Client: A tryptophan on one of the target's helices stands out in this site. The target is the E3 ubiquitin-protein ligase ZNRF1, from Protostomia, possibly just one domain: MAGVRWRVADRAGSYLCNGLKCPICSKLVLPDDIECHLVMCLTRPRISYNEDVLTEDKGECVICFEDLQQGDTIARLPCLCVYHKPCIDQWFDVNRSCPEHPID

My starting binder is an antibody Fv: VH: QVQLQQSGAEVMKPGASVKISCKGTGYSMTSGNIEWVKQRPGHGLERIGEISLRNGETNYNEKFRGKATFTADKSSKTAYMQLSSLTSEDSAVYYCARKKGLLTGRAYWGQGTSVTVSS VL: DVLMTQTPLSLPVSLGDQASISCRSSQSFSDLILKLVLEWYLQKPGQSPKLLIYKASDRASGVPDRFSGSGSGTDFTLKISRVEAEDLGVYYCFQDFGSSSTFGGGTKLEIK

Predicted starting complex, target first:
Amino acid sequence: MAGVRWRVADRAGSYLCNGLKCPICSKLVLPDDIECHLVMCLTRPRISYNEDVLTEDKGECVICFEDLQQGDTIARLPCLCVYHKPCIDQWFDVNRSCPEHPID
Amino acid sequence: QVQLQQSGAEVMKPGASVKISCKGTGYSMTSGNIEWVKQRPGHGLERIGEISLRNGETNYNEKFRGKATFTADKSSKTAYMQLSSLTSEDSAVYYCARKKGLLTGRAYWGQGTSVTVSS
Amino acid sequence: DVLMTQTPLSLPVSLGDQASISCRSSQSFSDLILKLVLEWYLQKPGQSPKLLIYKASDRASGVPDRFSGSGSGTDFTLKISRVEAEDLGVYYCFQDFGSSSTFGGGTKLEIK
Repeated sequence: MAGVRWRVADRAGSYLCNGLKCPICSKLVLPDDIECHLVMCLTRPRISYNEDVLTEDKGECVICFEDLQQGDTIARLPCLCVYHKPCIDQWFDVNRSCPEHPID
Repeated sequence: QVQLQQSGAEVMKPGASVKISCKGTGYSMTSGNIEWVKQRPGHGLERIGEISLRNGETNYNEKFRGKATFTADKSSKTAYMQLSSLTSEDSAVYYCARKKGLLTGRAYWGQGTSVTVSS
Repeated sequence: DVLMTQTPLSLPVSLGDQASISCRSSQSFSDLILKLVLEWYLQKPGQSPKLLIYKASDRASGVPDRFSGSGSGTDFTLKISRVEAEDLGVYYCFQDFGSSSTFGGGTKLEIK
């Protein structure tokens, strides 16, 4: 636990001393709380999305770091982010929020 | 093929600063983070921290807070690490690395940059 | 911080032997959580580290199936079913907890 130098502002200022990054939602959480927090992250419902097929090339899928290309099967989330359908489905196995819009 | 190309070896005096670069090539994306890892001669790997090429967000392992400073240039896909107030303890090989995707480990590694601090 | 303790520090083997390397996390998380963050790396002499295993048991692209990872609780194991000369080097475990991410101390796999 040595060496965390952030200010401790766990309720008022959004900084946590000795925080661990949740591997699921990326929220900083105190070590004593992390296991309970992680269980709660895994039990939140999946975000519903609209499935579609791209009609033109887009940028990159931020889950796999590969291009979104015409003809790919995609998922469009309510936040309007787009991912390959297989990528977001795999992401939702271990995470319940949009990769770019975490609910922390 | 994805490559991380690091800047060349540096020989520095105590108290100086050095800046090491890590340039990504072989793909067009800026997603993901560049991680920095230290290895002193005859020692294991130590994680220093990481920086996002996308938005510049950083995290540092506490041991290196104040020693290492990360910056990035999104357009050139280049991450930088500056080491300040160099001492002999900073003599090491420094690696950059990145994941292949958010759900993988660090599949891509630079070739390493040797920093030697000598009086 | 999360401490990663590897054993043994040095593992002498004959080619063709099975090798087993252990990694223990100081963090007492559930199996599901520790498996999500546990990785294994090989560093051969004079080379950069190479990813072998992520999520405790998933082999990275191009890694032969003689490498397998497993684990439960805080204890994780990398096994090599038949050691080849190209497998010699130092093995590191790693837990990916953001600013608290750390490598284990390393296990040198070497010829008897």

Consultant: That tryptophan is W91, which meets H:L102 and H:L103 in CDR-H3. H: and L: mark the binder's heavy and light chains, numbered sequentially rather than by an antibody scheme, and target residues have no prefix. However plausible they sound, all structures and binding effects here are computed, not measured.

Client: The first step is H:T30→D in CDR-H1, where the threonine grazes E60. Would swapping to this variant improve our hit?

Consultant: No, it's predicted to be a lateral change. The aspartate finds no lasting partner, which suggests this position contributes little. We keep the starting design.

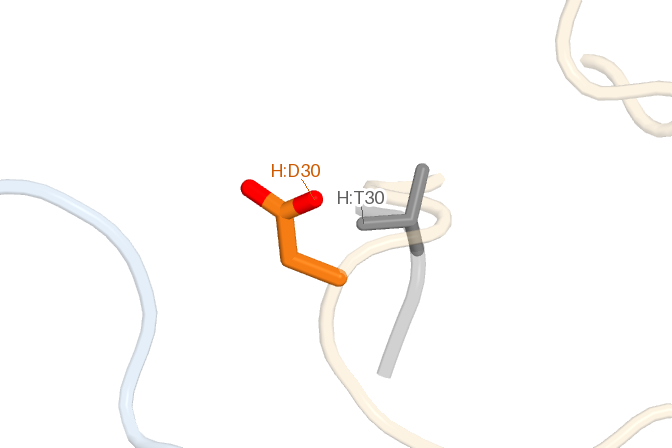
H:T30→D, with the old side chain gray, the new one orange, and no target residue (blue in these close-ups) near enough to draw. Throughout, dashed lines are the polar contacts of just the one model drawn; the text follows the consensus of the predictions, so the two can differ.

Client: Next come H:S28→N, H:K100→R and L:S30→D. H:S28 lightly touches E60 and D67, H:K100 brushes C64 and F65, and L:S30 hydrogen-bonds to E35 through its backbone. What is the net effect on binding?

Consultant: Essentially none is predicted. The arginine keeps the lysine's charge and faint contacts, the asparagine has no steady partner, and the aspartate only skims E35 and V39. The lost contacts may be dispensable, but nothing is carried forward.

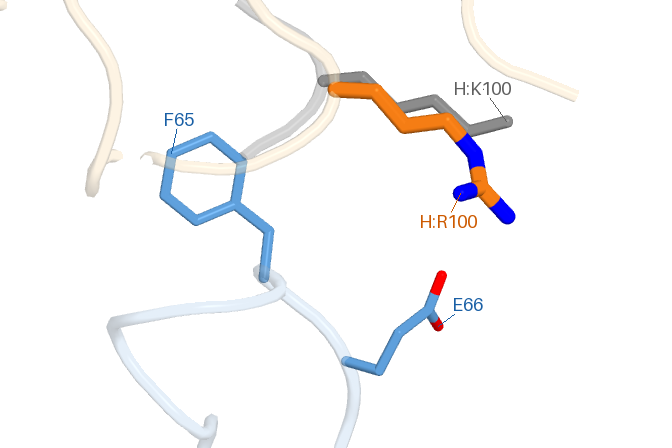
H:K100→R beside the target's F65 and E66.

Client: L:V37 in CDR-L1 just reaches P23. If I introduce L:V37→L, does binding go down?

Consultant: No, in the model it goes up. Leucine still only grazes P23, but L:Q27 now packs against L20, L:I33 against L42, and L:F97 against I34. The longer side chain probably helps indirectly, settling nearby loops onto this hydrophobic patch. This becomes the running best.

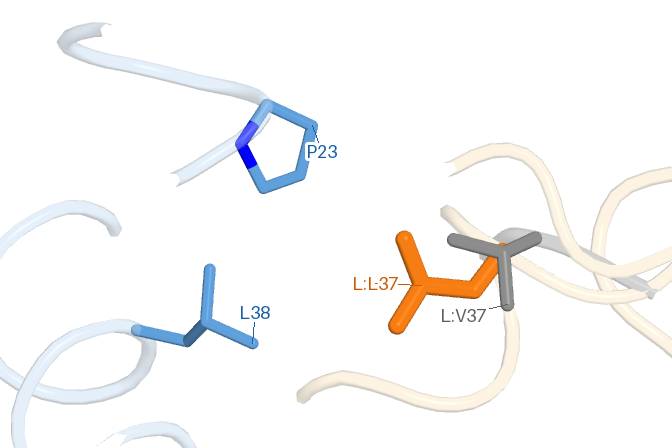
L:V37→L with the target's P23 and L38.

Client: H:S31 now hydrogen-bonds to E60 through side chain and backbone, and rests against F65. Would H:S31→V improve on the running best?

Consultant: No, a setback is predicted. Valine trades those contacts for packing on V62, and L:F97 loses L38. A branched, nonpolar side chain may sit awkwardly so close to E60 and F65.

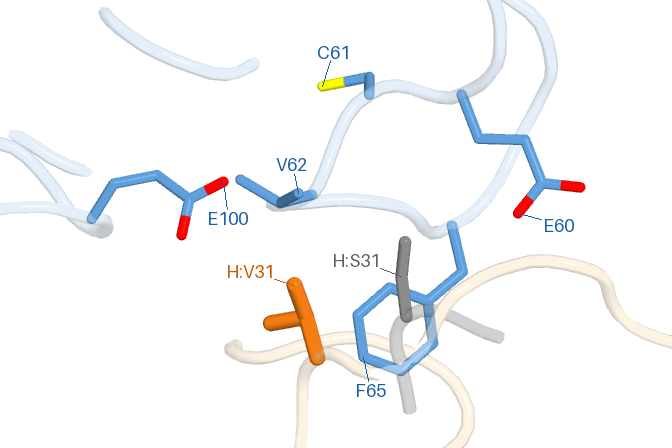
H:S31→V among the target's E60, V62 and F65.

Client: Consider H:S28→P with L:L32→H. The serine brushes E60, while the leucine lies against V39 and L42. What is the net effect?

Consultant: A large predicted loss, with no reliable binding arrangement. Proline could distort CDR-H1, and histidine puts a polar ring against hydrophobic side chains. Either could be responsible.

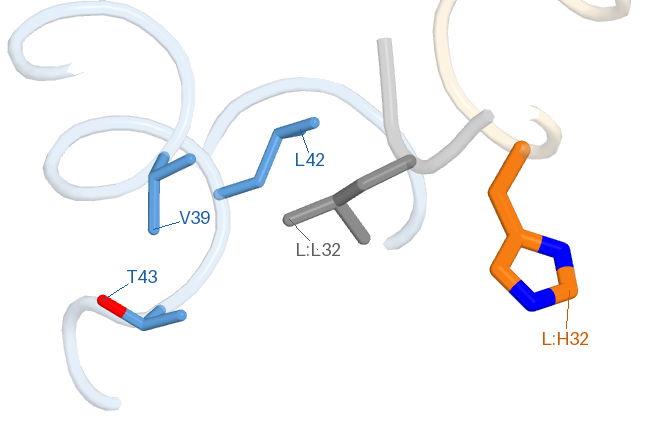
L:L32→H beside the target's V39, L42 and T43.

Client: H:G101 in CDR-H3 lightly touches I63, C64 and F65. If I introduce H:G101→R, does binding go down?

Consultant: Yes, predicted binding drops sharply, and the antibody has no convincing placement. This glycine adjoins H:L102, which forms a backbone hydrogen bond with I63. That close approach probably leaves no room for a side chain, or needs a backbone shape that glycine adopts most easily.

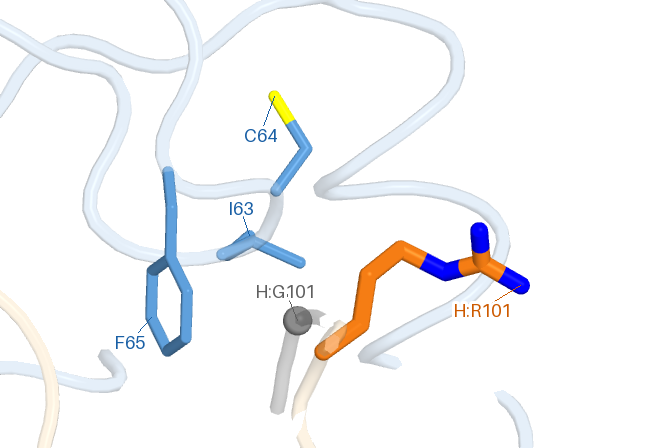
H:G101→R laid onto the earlier design's pose, with the target's I63, C64 and F65.

Client: Take H:S28→A, H:K100→L and H:G101→E together. The old residues make light contacts: the serine with E60, the lysine with C64 and F65, and the glycine with I63, C64 and F65. Would that improve our hit?

Consultant: No, it's a major predicted setback, without a dependable pose. Losing the glycine is a plausible cause, this time with the opposite charge, though the other replacements may contribute.

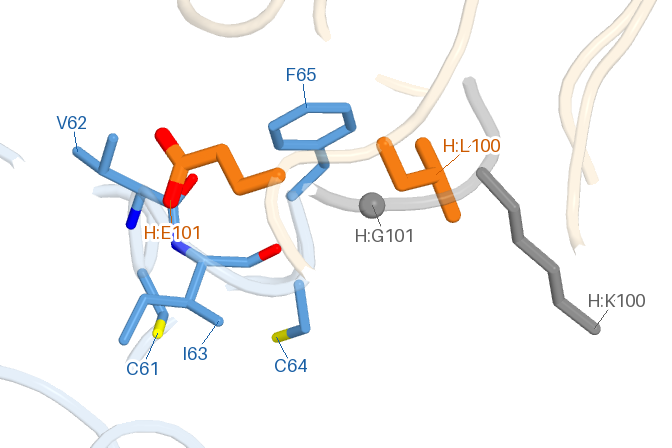
H:G101→E and H:K100→L laid onto the earlier design's pose, along the target's C61 to F65.

Client: L:S100 in CDR-L3 skims L20. What is the net effect of L:S100→M?

Consultant: A net loss in predicted binding. Methionine does pack against L20, but L:S30 loses its backbone bond to E35 and L:F97 loses I34. The extra bulk seems to gain a local contact by unsettling others.

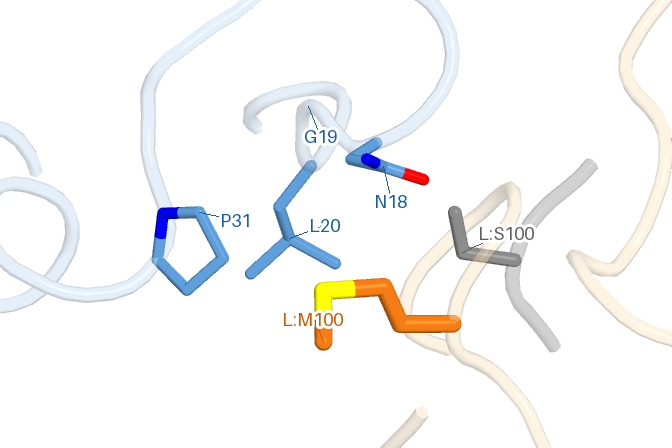
L:S100→M near the target's G19, L20 and P31.

Client: Both H:K100 and H:G101 brush C64 and F65, and the glycine also meets I63. If I introduce H:K100→G with H:G101→L, does binding go down?

Consultant: Yes, steeply in the prediction, and no trustworthy complex emerges. A glycine one position earlier apparently cannot stand in for H:G101, although the effects of the two replacements can't be separated.

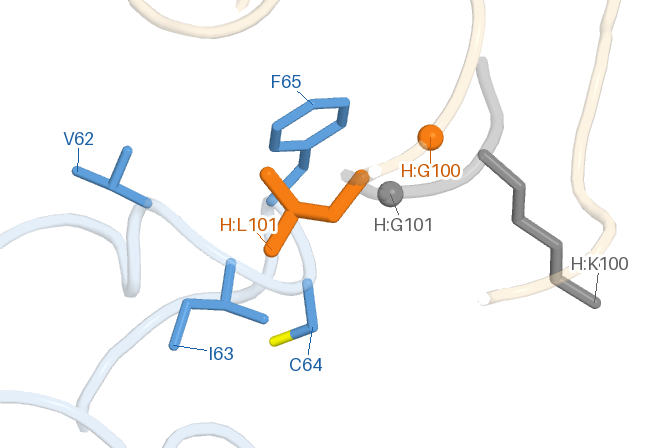
H:G101→L and H:K100→G laid onto the earlier design's pose, along the target's V62 to F65.

Client: Now H:K99→Y, H:G101→W and L:F97→L. The lysine grazes F65, the glycine skirts I63 to F65, and the phenylalanine packs against P23, I34 and L38. Would this beat the running best?

Consultant: No, it's predicted to be far worse, with its placement uncertain. Tryptophan at the glycine position could explain that alone, so we learn little about the other replacements.

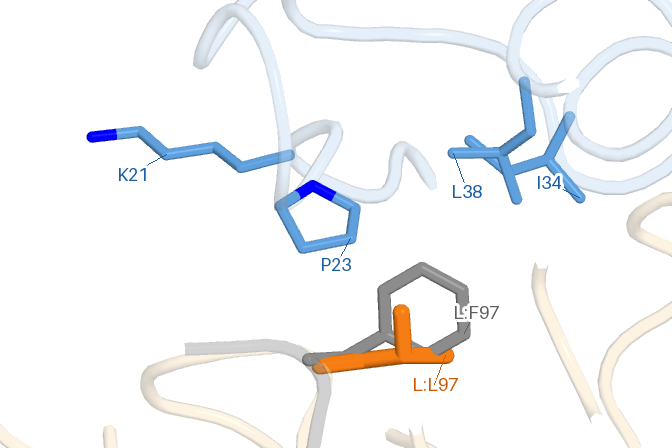
L:F97→L laid onto the earlier design's pose, with the target's P23, I34 and L38.

Client: This step pairs H:S31→T with L:I33→L. The serine bonds to E60 and meets F65, and the isoleucine lies against E35, L38 and L42. What is the net effect?

Consultant: A large net loss is predicted, and the antibody shifts on the target. Threonine packs on V62 as valine did, leucine retains only L38, and H:L102 loses V62. Branching at H:31 may again be troublesome, even with a hydroxyl, but the leucine could share the blame.

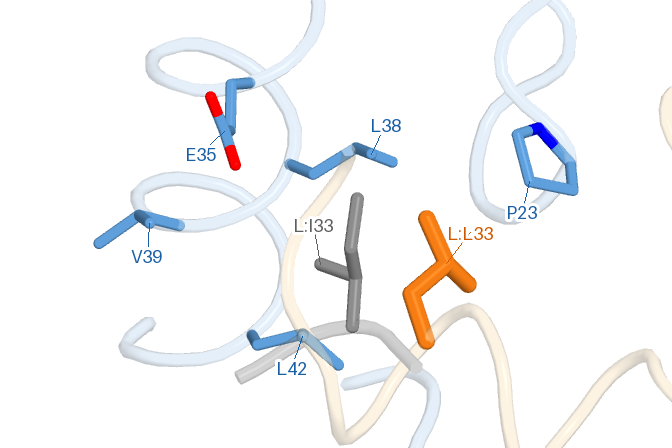
L:I33→L beside the target's E35, L38 and L42.

Client: H:N55 in CDR-H2 has no steady partner, L:I33 meets E35, L38 and L42, and L:L36 meets L42 and V94. If I introduce H:N55→Y, L:I33→M and L:L36→F, does binding go down?

Consultant: No, it's expected to rise. Tyrosine packs against E100 and hydrogen-bonds to it, methionine spans I24, L38 and L42, and phenylalanine rests on V94. L:F29 also gains I34. Longer polar reach and a better hydrophobic fit may both help, though no single replacement can be credited. All three enter the running best.

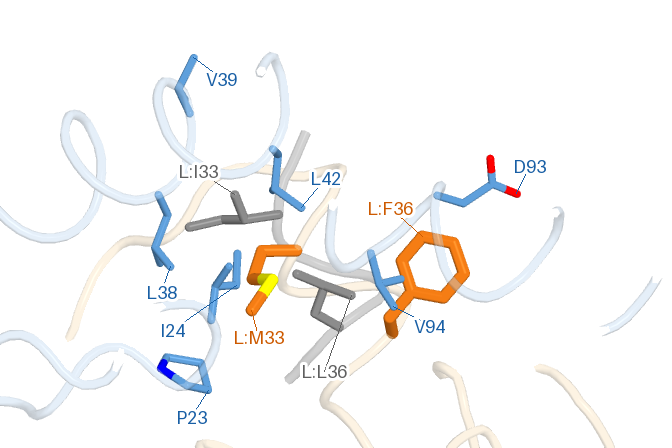
L:I33→M and L:L36→F with the target's I24, L38, L42 and V94.

Client: From there, consider H:S28→Y, H:Y55→F and L:F36→M. At present H:S28 bonds to E60, H:Y55 bonds to and packs against E100, and L:F36 rests on V94. Would the swap improve our hit?

Consultant: No, the model shows a setback. The new tyrosine lies against E60, E66 and D67, bonding to D67, and methionine keeps V94. But H:F55, lacking a hydroxyl, hardly reaches E100. That lost bond is one possible cause among these changes.

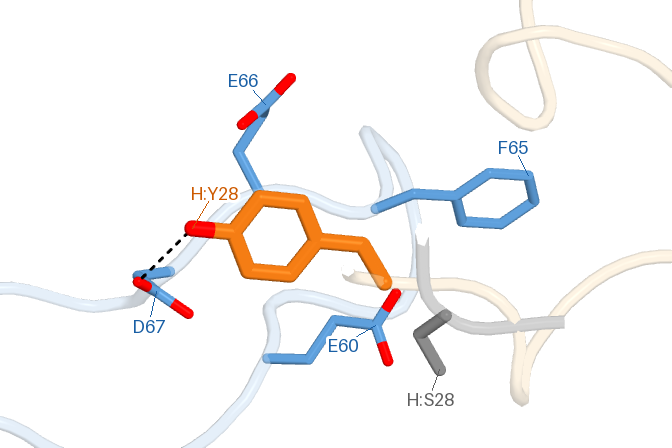
H:S28→Y with the target's E60, F65, E66 and D67.

Client: L:L34 in CDR-L1 makes no lasting target contact. What is the net effect of L:L34→I?

Consultant: No appreciable effect is predicted. Isoleucine also stays off the target, which probably explains the tolerance. L:L32 gains L42 while L:F29 loses I34, and the running best stands.

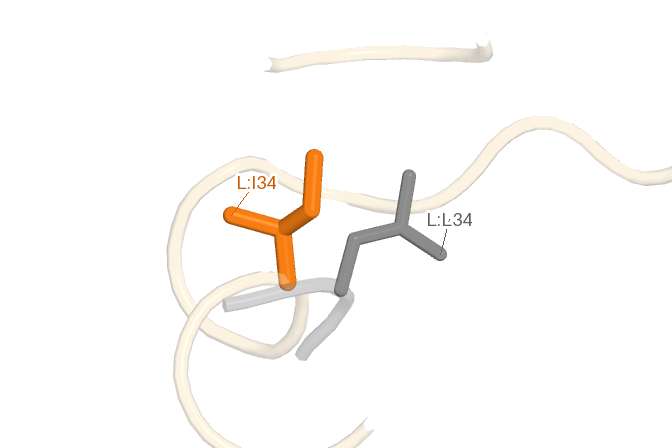
L:L34→I, with no target residue near enough to draw.

Client: H:S31 bonds to E60 and meets F65, while L:S28 bonds to E35. If I introduce H:S31→P and L:S28→W, does binding go down?

Consultant: Yes, predicted binding drops. Proline only grazes E60, and tryptophan lies against E35 without the hydrogen bond. L:M33 also loses I24, and L:F97 loses L38. A rigid ring in one loop or added bulk in the other may disturb the fit.

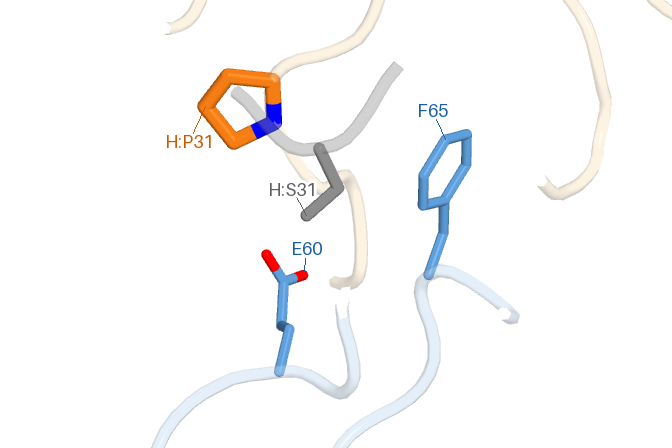
H:S31→P beside the target's E60 and F65.

Client: H:Y55 packs against E100 and hydrogen-bonds to it. Would H:Y55→K improve on the running best?

Consultant: No, it's a lateral change in the model. Lysine forms a salt bridge with E100, which suggests that either a hydroxyl or a positive charge can serve this carboxylate. The tyrosine stays.

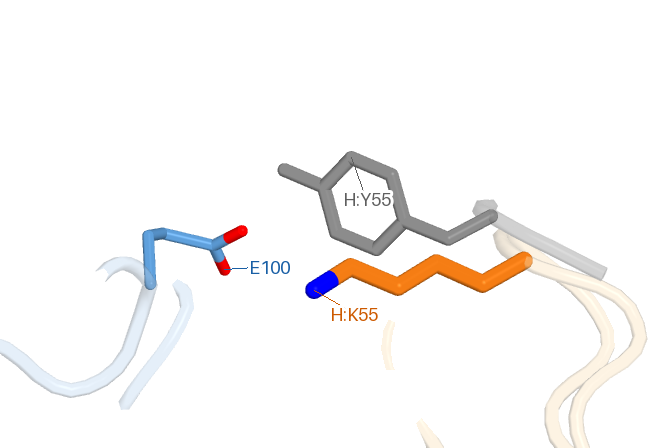
H:Y55→K with the target's E100.

Client: What is the net effect of H:S31→G with L:S30→G? The heavy-chain serine bonds to E60 and meets F65, and the light-chain one now just brushes E35 and V39.

Consultant: A net gain in predicted binding, so both join the running best. H:G31 has no steady contact and L:G30 only skims E35, so contacts don't explain it. Glycine may relieve crowding or backbone strain in either loop. The bond from H:S31 to E60 appears dispensable.

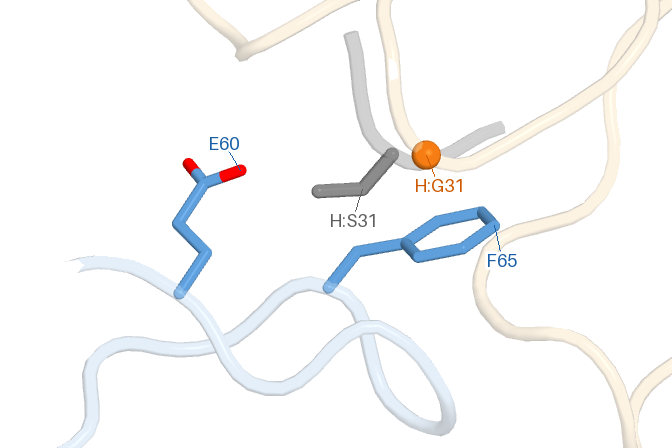
H:S31→G near the target's E60 and F65.

Client: L:F97 in CDR-L3 packs against P23, I34 and L38. If I introduce L:F97→V, does binding go down?

Consultant: Yes, it's predicted to drop. Valine keeps only a faint touch on P23 and is probably too short to cover the patch that the ring spans. The phenylalanine stays.

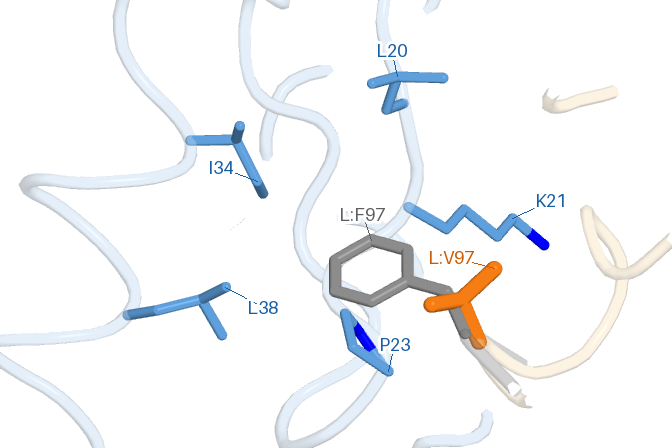
L:F97→V with the target's P23, I34 and L38.

Client: Which design comes out best overall?

Consultant: The one carrying H:S31→G, H:N55→Y, L:S30→G, L:I33→M, L:L36→F and L:V37→L. Its predicted binding is far better than the start's, with moderate confidence in the interface: VH: QVQLQQSGAEVMKPGASVKISCKGTGYSMTGGNIEWVKQRPGHGLERIGEISLRYGETNYNEKFRGKATFTADKSSKTAYMQLSSLTSEDSAVYYCARKKGLLTGRAYWGQGTSVTVSS VL: DVLMTQTPLSLPVSLGDQASISCRSSQSFGDLMLKFLLEWYLQKPGQSPKLLIYKASDRASGVPDRFSGSGSGTDFTLKISRVEAEDLGVYYCFQDFGSSSTFGGGTKLEIK

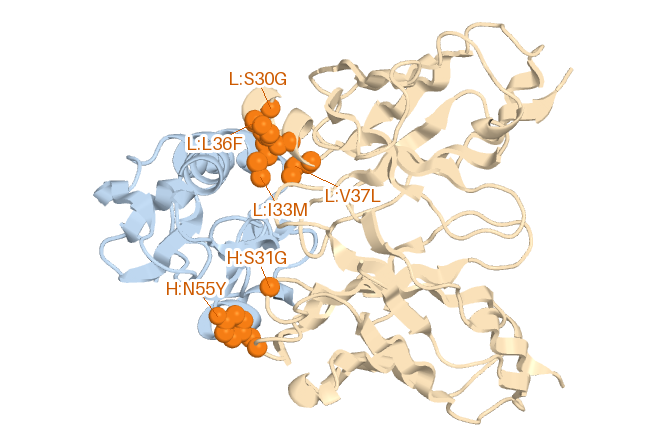
The whole final complex, with the target pale blue, the binder pale orange, and side chains that differ from the start as orange spheres.

Client: So what does this target want from a binder?

Consultant: The predictions favor covering two hydrophobic areas. Around I63, F65 and W91, H:L102 and H:L103 supply aliphatic packing, with H:R98 against F65, although none of these is varied here. Around P23, I34, L38 and L42, the light chain supplies L:F29, L:L32, L:M33 and the aromatic ring of L:F97. L:F36 reaches V94, and leucine at L:37 seems to support the fit.

At the acidic edges, the models favor hydrogen-bond donors or positive charges: H:R54 and a tyrosine or lysine at H:55 for E100, H:S28 for E60, and L:S28 for E35. They also favor glycine at H:101 and a very small residue at H:31. They argue against replacing H:G101, putting branched residues at H:31, enlarging L:S100 to methionine, or shrinking L:F97.